Target, the Obg domain of the GTPase Obg from Borreliella afzelii: YNFKDSVSITVVSGNGGSGCVSFLREKFNAKGGPDGGNGGSGGSVIFKVRENLRTLSFYKNGHVLCAKNGQPGMGFKRSGANGKDLILFVPPNTDIYNENDGTLLCRLENLNDEFVILKGGRGGLGNWNFKTSVRRAPRFAQPGESGNSLNVRLELFLV

Starting design, an 84-residue minibinder: GPLTAEDIRQIMRILLDGGMGMDDDELAEFFAEDEAADPDETPEELVARYRREAARVKNPKVRKDMLYLIDAFEEQVREDAAAQ

The predicted pose of the binder on its target:
């Protein structure tokens, strides 16, 4: 195979949203039970082969591309929205390397091949999940899990 | 096969949404114009339209990054046409 093109970018997966600390507000009751919902998950970063692409030229060296964060949990046990995944299209016969250590992460040879390069961070649990028979009004929630960042090198080969 | 208008639309939308720092109002306007465009728009017509739209983007860094991306699509569209 002949080397044709190379580009280095930074990809960032989304953070999970934090769980909510919230309490039901009821008429004539200043202290209701916990109702804080979970945060949404952060978006993942996914490389996917697209048949009609023949170049990496639309990627720019040093470009930072981010998936969306998950949103915080809400009251009434409502979950925060999940962050949208970032899908990055590449031509067939694209190899993906960790730029920092040179490790080959994936070889995308065929149409419709895809690879999740970074998973989004997990959403945190809201306070309603921590209610017990003893602790009926927990005033804490789980924070969201951070996403990750990775420097990658994309290399395109002609067959 | 040749790069299609739908390929260009999808890739442009993903890259604008994922990393160019376009504000939410600009992004919504761009997607709305894209939805209103002629569905039979050729790749050449689409690239020309995107170039006109990029010229109106207020943030100069975003405008420059959009034009870079549009140039890359235009190059492949020209190569596809030359191969026919």
């Amino acid at each position: 195979y002949n080397f044709k093109d190379s580009v280095s970018i930074t990809v960032v997966s989304g953070n999970g949203g934090s769980g909510c600390v919230s309490f039901l507000r009821e008429k004539f009751n200043a202290k209701g039970g916990p109702d804080g919902g979970n945060g949404g998950s952060g978006g993942s970063v996914i490389f996917k082969v697209r048949e009609n692409l023949r170049t990496l030229s639309f990627y720019k060296n040093g470009h930072v591309l981010c998936a969306k964060n998950g949103q915080p949990g809400m009251g009434f046990k409502r979950s925060g929205a999940n962050g949208k995944d970032l899908i990055l299209f590449v031509p067939p016969n694209t190899d993906i390397y960790n730029e920092n250590d040179g490790t080959l992460l994936c070889r995308l040879e065929n149409l419709n091949d895809e690879f999740v390069i970074l998973k989004g961070g997990r959403g945190g649990l809201g306070n309603w999940n921590f209610k017990t028979s003893v602790r009926r009004a927990p005033r804490f929630a789980q924070p969201g899990e951070s996403g990750n960042s990775l420097n990658v090198r994309l290399e395109l080969f002609l067959v | 096969g040749p790069l299609t208008a739908e390929d260009i639309r999808q890739i442009m939308r993903i890259l604008l949404d994922g990393g160019m720092g376009m504000d939410d109002d600009e992004l919504a306007e761009f997607f709305a114009e894209d939805e209103a465009a002629d569905p039979d728009e050729t790749p050449e017509e689409l690239v020309a339209r995107y170039r006109r739209e990029a010229a109106r983007v207020k943030n100069p860094k975003v405008r420059k990054d959009m034009l870079y991306l549009i140039d890359a699509f235009e190059e492949q569209v020209r190569e596809d046409a030359a191969a026919q």

The site combined target strands, bearing Leu65, Cys66, Ile87 and Phe89, with loops bearing Leu53, Phe58, Tyr59 and the basic Arg50, Arg54, Lys60, Lys68 and Lys84. The binder met it mainly through helices 1 and 4. All structures and effects described here were computed, from predicted complexes assessed at the interface, and none was measured. Each variant was built on and compared with the reference, the best design up to that point. Substitutions were always in the binder.

The first variant changed isoleucine 11 to lysine in helix 1, where the isoleucine lay against target Leu53 and Phe89. This was computed to be unfavorable, and the starting design remained the reference. The variant could not be placed reliably on the target, probably because a charged amine is costly to bury between nonpolar side chains.

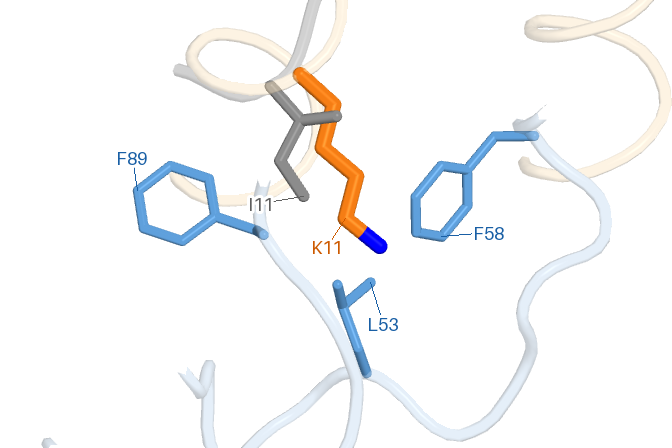
Isoleucine 11 to lysine, overlaid on the reference pose near target Leu53, Phe58 and Phe89, with the old side chain gray, the new one orange and target residues blue. Dashes in these pictures mark polar contacts in a single prediction; the text counts only contacts that most of the models share.

In helix 4, leucine 69 to lysine replaced a side chain resting on target Phe58. The substitution was computed to be unfavorable and was dropped. Its binding mode was uncertain, but a positive charge plausibly suited neither the aromatic ring nor the basic loop around it.

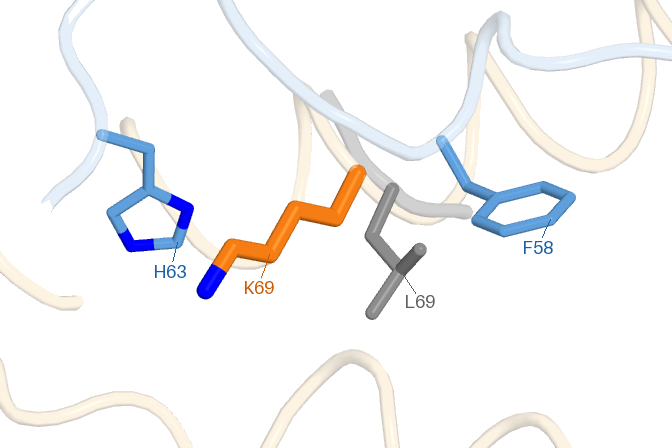
Leucine 69 to lysine, overlaid on the reference pose beside target Phe58 and His63.

Leucine 15 to isoleucine was combined with glycine 18 to threonine. Leu15 had contacted target Leu65, while Gly18 formed a backbone-to-backbone hydrogen bond with target Cys66. The pair was computed to be unfavorable and was not kept. No dependable complex emerged. A branched side chain at position 18 may have obstructed the close approach of the backbones, though the substitutions were not separated.

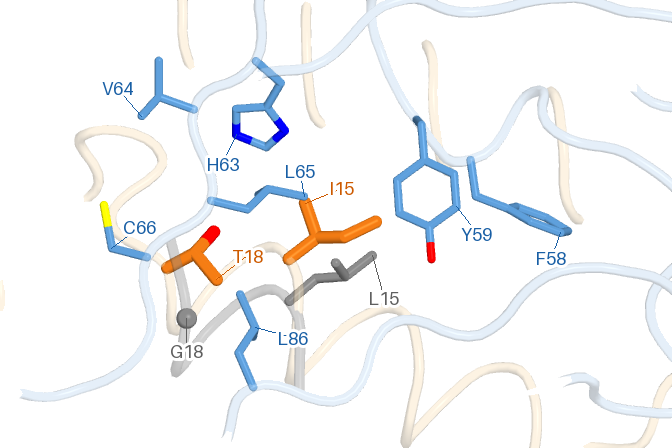
Glycine 18 to threonine and leucine 15 to isoleucine, with target residues including Tyr59, Leu65 and Cys66.

Isoleucine 14 to arginine and alanine 72 to methionine altered residues that touched target Ile87 and Phe89, and target Ser57 and Phe58, respectively. Together they were computed to be unfavorable, so the reference stood. The placement was unreliable, and either longer side chain could have crowded the interface.

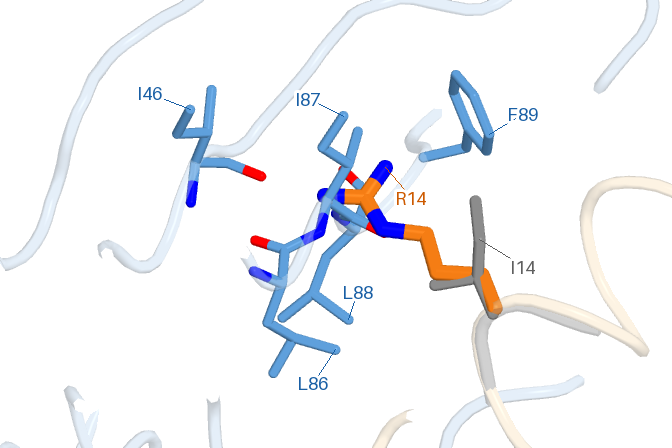
Isoleucine 14 to arginine, overlaid on the reference pose near target Leu86, Ile87, Leu88 and Phe89.

Another variant carried aspartate 65 to valine, leucine 69 to glycine and alanine 72 to glutamate. Asp65 had formed a salt bridge with target Lys60, and the other two had flanked target Phe58. The combination was computed to be about neutral and was not adopted. Its pose was too uncertain to explain why replacing these residues cost so little.

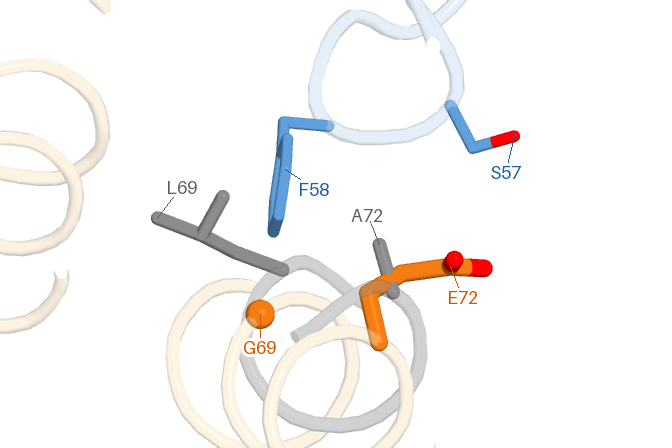
Alanine 72 to glutamate and leucine 69 to glycine, beside target Ser57 and Phe58.

Glutamine 10 to glutamate was paired with arginine 52 to glutamate. Gln10 had leaned on and hydrogen-bonded to target Arg50, whereas Arg52, in helix 3, had no lasting target contact. This variant was computed to be favorable and became the reference. Glu10 formed a salt bridge with Arg50 and reached target Phe89, while Glu52 stayed out of contact. The ion pair was the likelier cause, although both substitutions made the binder more negative opposite a basic site.

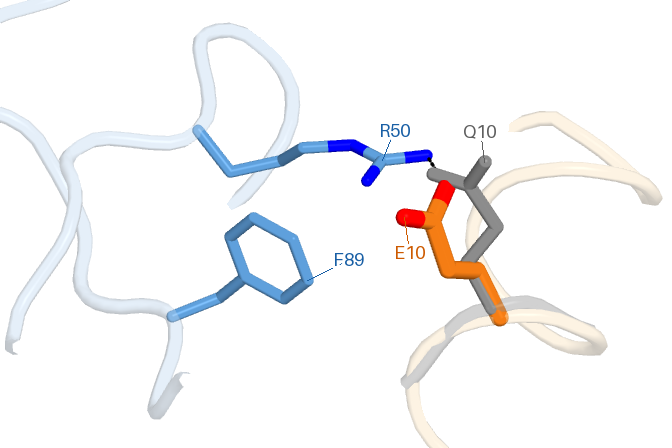
Glutamine 10 to glutamate, with target Arg50 and Phe89.

Glutamate 6 to aspartate and glutamate 10 to histidine followed. Glu6 had only grazed target Arg50, while Glu10 held the salt bridge to it and touched target Phe89. The result was computed to be unfavorable, and both glutamates were retained. The complex was poorly defined. Histidine could not supply a negative charge for Arg50, a plausible cause, but the shortening at position 6 may also have mattered.

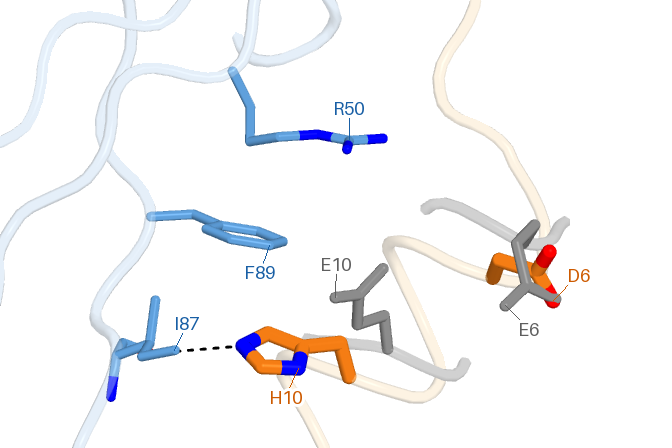
Glutamate 10 to histidine and glutamate 6 to aspartate, near target Arg50, Ile87 and Phe89.

Glutamate 75 to arginine reversed the charge of a helix 4 residue that lay against target Asn2 and hydrogen-bonded to its backbone. The reversal was computed to be favorable and was carried forward. Arg75 merely brushed target Ser57, so the contacts did not account for the gain.

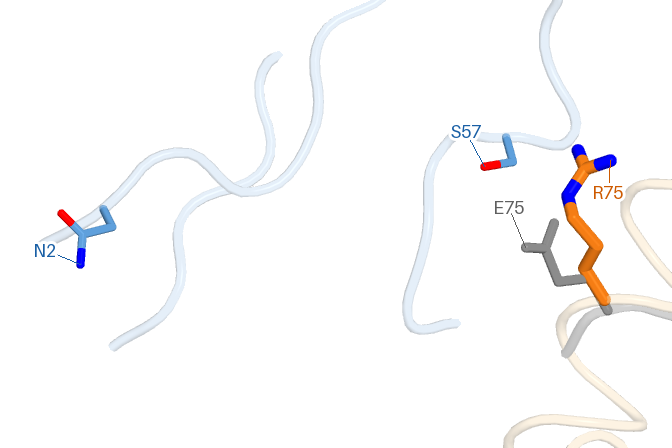
Glutamate 75 to arginine, with target Asn2 and Ser57.

Aspartate 7 to tyrosine, glycine 18 to phenylalanine and glutamine 76 to glutamate were introduced together. Asp7 had bonded to target Arg50 and Asn52, Gly18 to the target Cys66 backbone, and Gln76 to the Asn52 backbone while resting on target Arg54. The set was computed to be strongly unfavorable and was discarded. No trustworthy pose was obtained. Lost polar bonds and the bulk of the new rings could each have contributed.

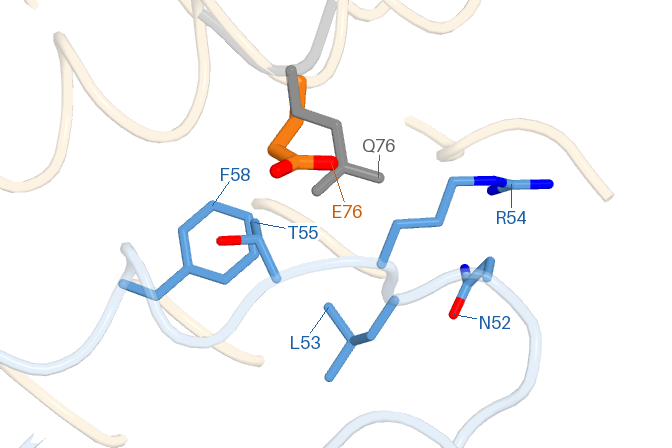
Glutamine 76 to glutamate, with target residues including Asn52, Arg54 and Thr55.

The next variant combined leucine 15 to arginine, aspartate 17 to serine and tyrosine 68 to threonine. Leu15 had touched target Leu65, Asp17 had held target Lys68 by a salt bridge and a backbone hydrogen bond, and Tyr68 had lain along target Lys60. These changes were computed to be strongly unfavorable, leaving the reference unchanged. The docking was uncertain. Arginine in a nonpolar patch was a likely liability, perhaps compounded by removal of the acid.

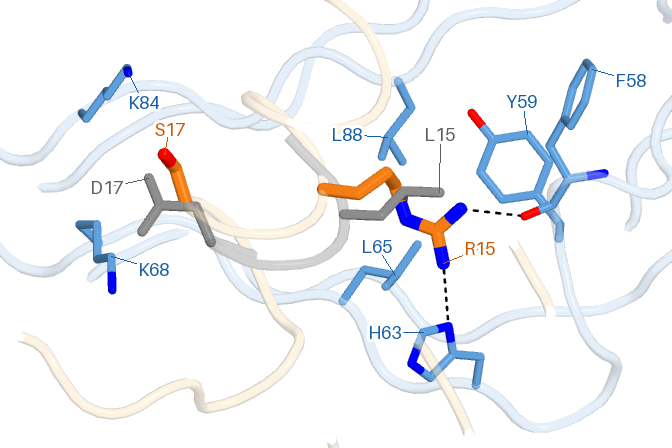
Leucine 15 to arginine and aspartate 17 to serine, near target Tyr59, Leu65, Lys68 and Lys84.

Isoleucine 14 to serine shrank a side chain that, in the reference, contacted target Phe89. It was computed to be favorable and was retained. Ser14 still touched Phe89 and added a hydrogen bond to the backbone of target Ile87. Binder Leu3 gained contact with target Asn52 and Leu53, and binder Glu10 settled against target Arg50, although binder Asp17 lost its salt bridge to target Lys68. A small hydroxyl group probably suited the strand's exposed backbone and let helix 1 reseat.

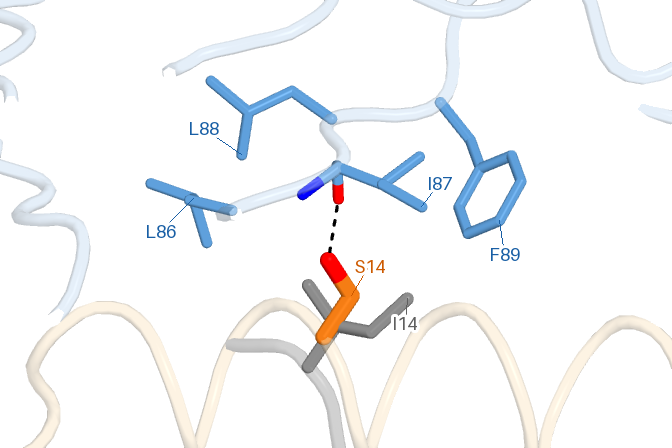
Isoleucine 14 to serine, beside target Leu86, Ile87, Leu88 and Phe89.

Tyrosine 68 to glutamate came with isoleucine 70 to valine. The tyrosine had rested on target Lys60, and Ile70 had no persistent contact. Computed to be favorable, this variant became the reference. Glu68 made only glancing contact with Lys60, and Val70 had no stable partner. Longer-range attraction to the basic loop was possible, but the contacts offered no clear explanation.

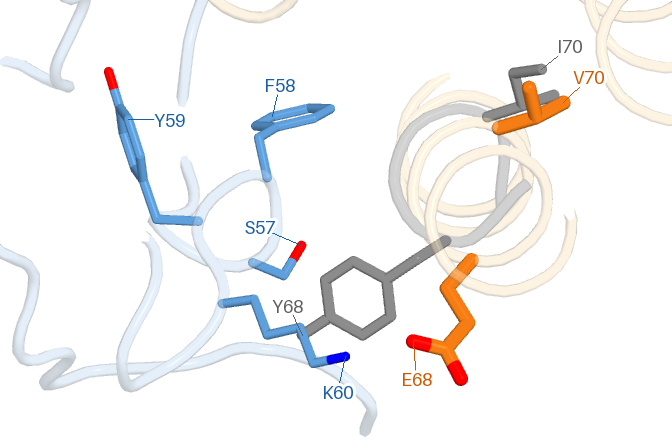
Tyrosine 68 to glutamate and isoleucine 70 to valine, near target Ser57, Phe58, Tyr59 and Lys60.

Isoleucine 11 to proline and serine 14 to alanine changed the residue between target Leu53 and Phe89 and the one bonded to the target Ile87 backbone. The net effect was computed to be about neutral, and the reference was kept. Pro11 preserved both nonpolar contacts, while Ala14 only skimmed the strand. Binder Asp7 drew against target Arg50 and Asn52, and binder Gln76 lost its bond to the Asn52 backbone. Small size may thus have mattered at position 14 as much as the hydroxyl, though compensation between the substitutions was possible.

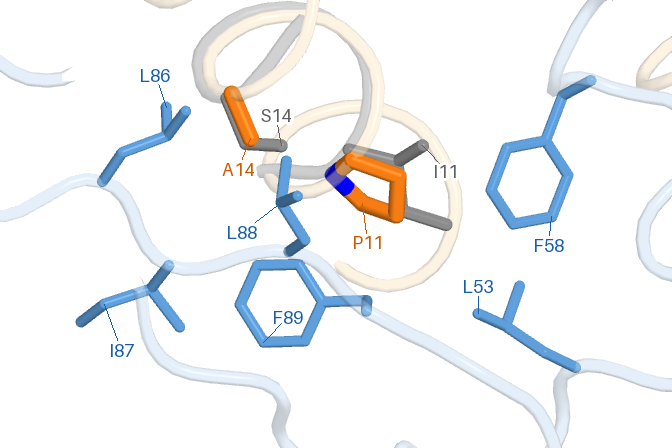
Serine 14 to alanine and isoleucine 11 to proline, with target residues including Leu53, Ile87 and Phe89.

Glutamate 68 to aspartate shortened the acid at the fringe of target Lys60. The change was computed to be about neutral and was not carried forward. Asp68 remained equally marginal, and binder Lys64 came near the like charge of Lys60. Side-chain length apparently mattered little for so loose a contact.

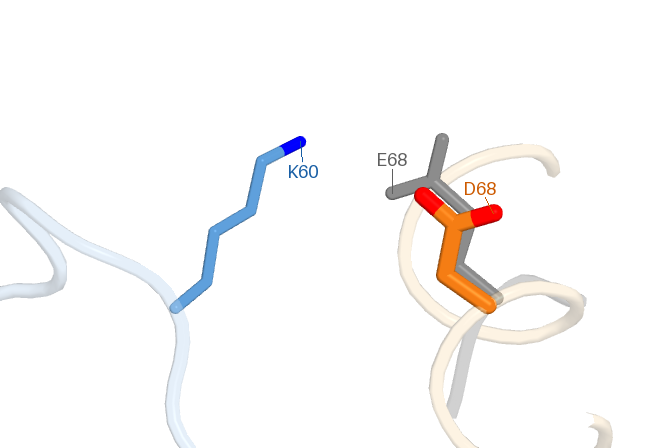
Glutamate 68 to aspartate, with target Lys60.

Leucine 15 to isoleucine was tried again, with phenylalanine 31 to leucine and phenylalanine 73 to leucine. Leu15 had lain against target Tyr59 and Leu65, and Phe73 against target Phe58, while Phe31, in helix 2, had no regular contact. The combination was computed to be favorable and became the reference. Ile15 now met Phe58 and Tyr59, Leu73 kept contact with Phe58, and Leu31 stayed off the interface. Binder Ile11 also reached Phe58, and binder Asp7 and Asp65 closed on target Arg50 and Lys60, respectively. A better fit around Phe58 was the probable reason, though no single substitution could be credited. The result also cast more suspicion on Thr18 in the earlier Ile15 variant.

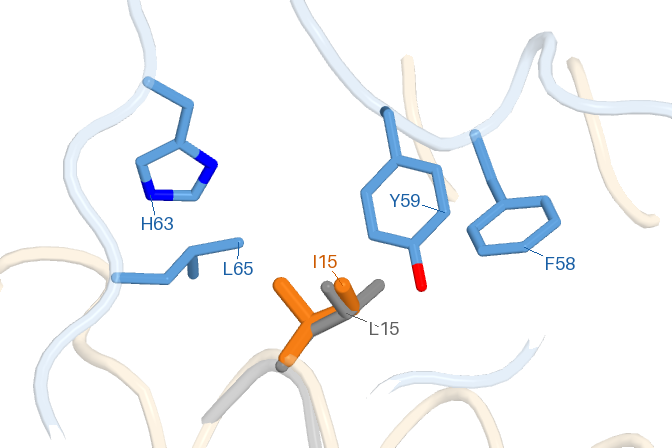
Leucine 15 to isoleucine, with target Phe58, Tyr59, His63 and Leu65.

Aspartate 7 to asparagine was combined with glutamine 76 to glutamate. Asp7 had formed a salt bridge with target Arg50 and a hydrogen bond with target Asn52, and Gln76 had bonded to the backbones of Asn52 and target Arg54. The pair was computed to be unfavorable and was rejected. Asn7 kept only the Asn52 bond. Glu76 gained a salt bridge with Arg54 and touched target Thr55, but lost the backbone bonds. Binder Glu10, Ile11 and Asp65 no longer pressed on target Arg50, Phe89 and Lys60, respectively. The new ion pair apparently did not repay these losses.

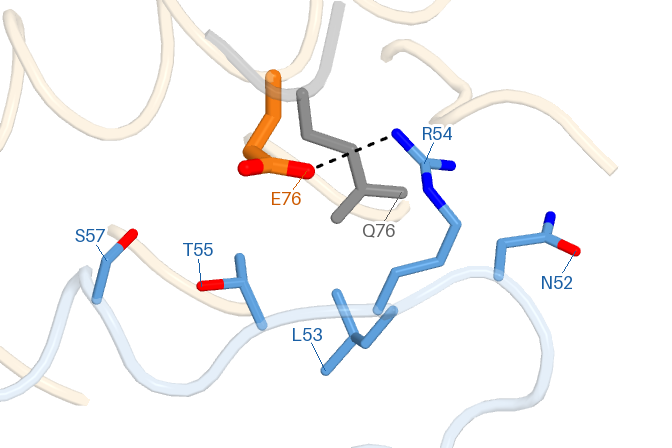
Glutamine 76 to glutamate, beside target Asn52, Leu53, Arg54, Thr55 and Ser57.

The best design carried Glu10, Ser14, Ile15, Leu31, Glu52, Glu68, Val70, Leu73 and Arg75. It was computed to be far more favorable than the start, with a confidently predicted interface.

Final design: GPLTAEDIREIMRSILDGGMGMDDDELAEFLAEDEAADPDETPEELVARYREEAARVKNPKVRKDMLELVDALERQVREDAAAQ

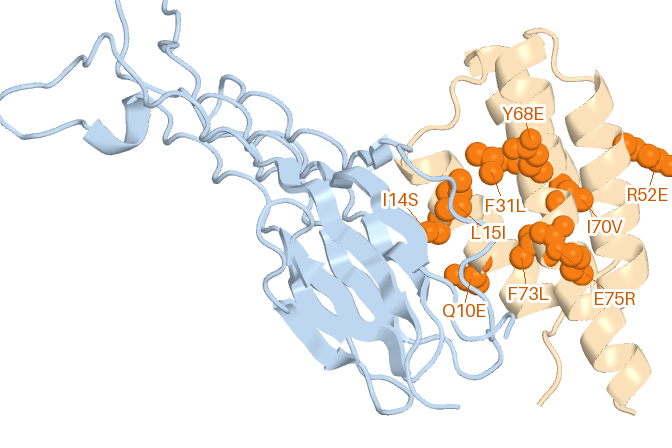
The final complex, with the target pale blue, the binder pale orange and side chains differing from the start as orange spheres.

Overall, the predictions favored a nonpolar center on the binder, with Ile11, Ile15, Leu69, Ala72 and Leu73 gathered around target Phe58, and Ile11 also covering target Leu53 and Phe89. Beside the target Ile87 backbone they favored a small residue at position 14, with serine able to hydrogen-bond there. Around this center, the preferred design set acids against basic target residues: Asp7 and Glu10 at Arg50, Asp17 at Lys84, Asp65 at Lys60 and Asp80 at Arg54. It also kept backbone hydrogen bonds, from binder Gly18 to target Cys66 and from the binder Gln76 amide to target Asn52 and Arg54.

The predictions disfavored lysine at binder positions 11 and 69. On the weaker evidence of combined substitutions, they also argued against arginine at 14 or 15, enlarging Gly18, removing the acid at 7 or 10, and replacing the amide at 76 with an acid.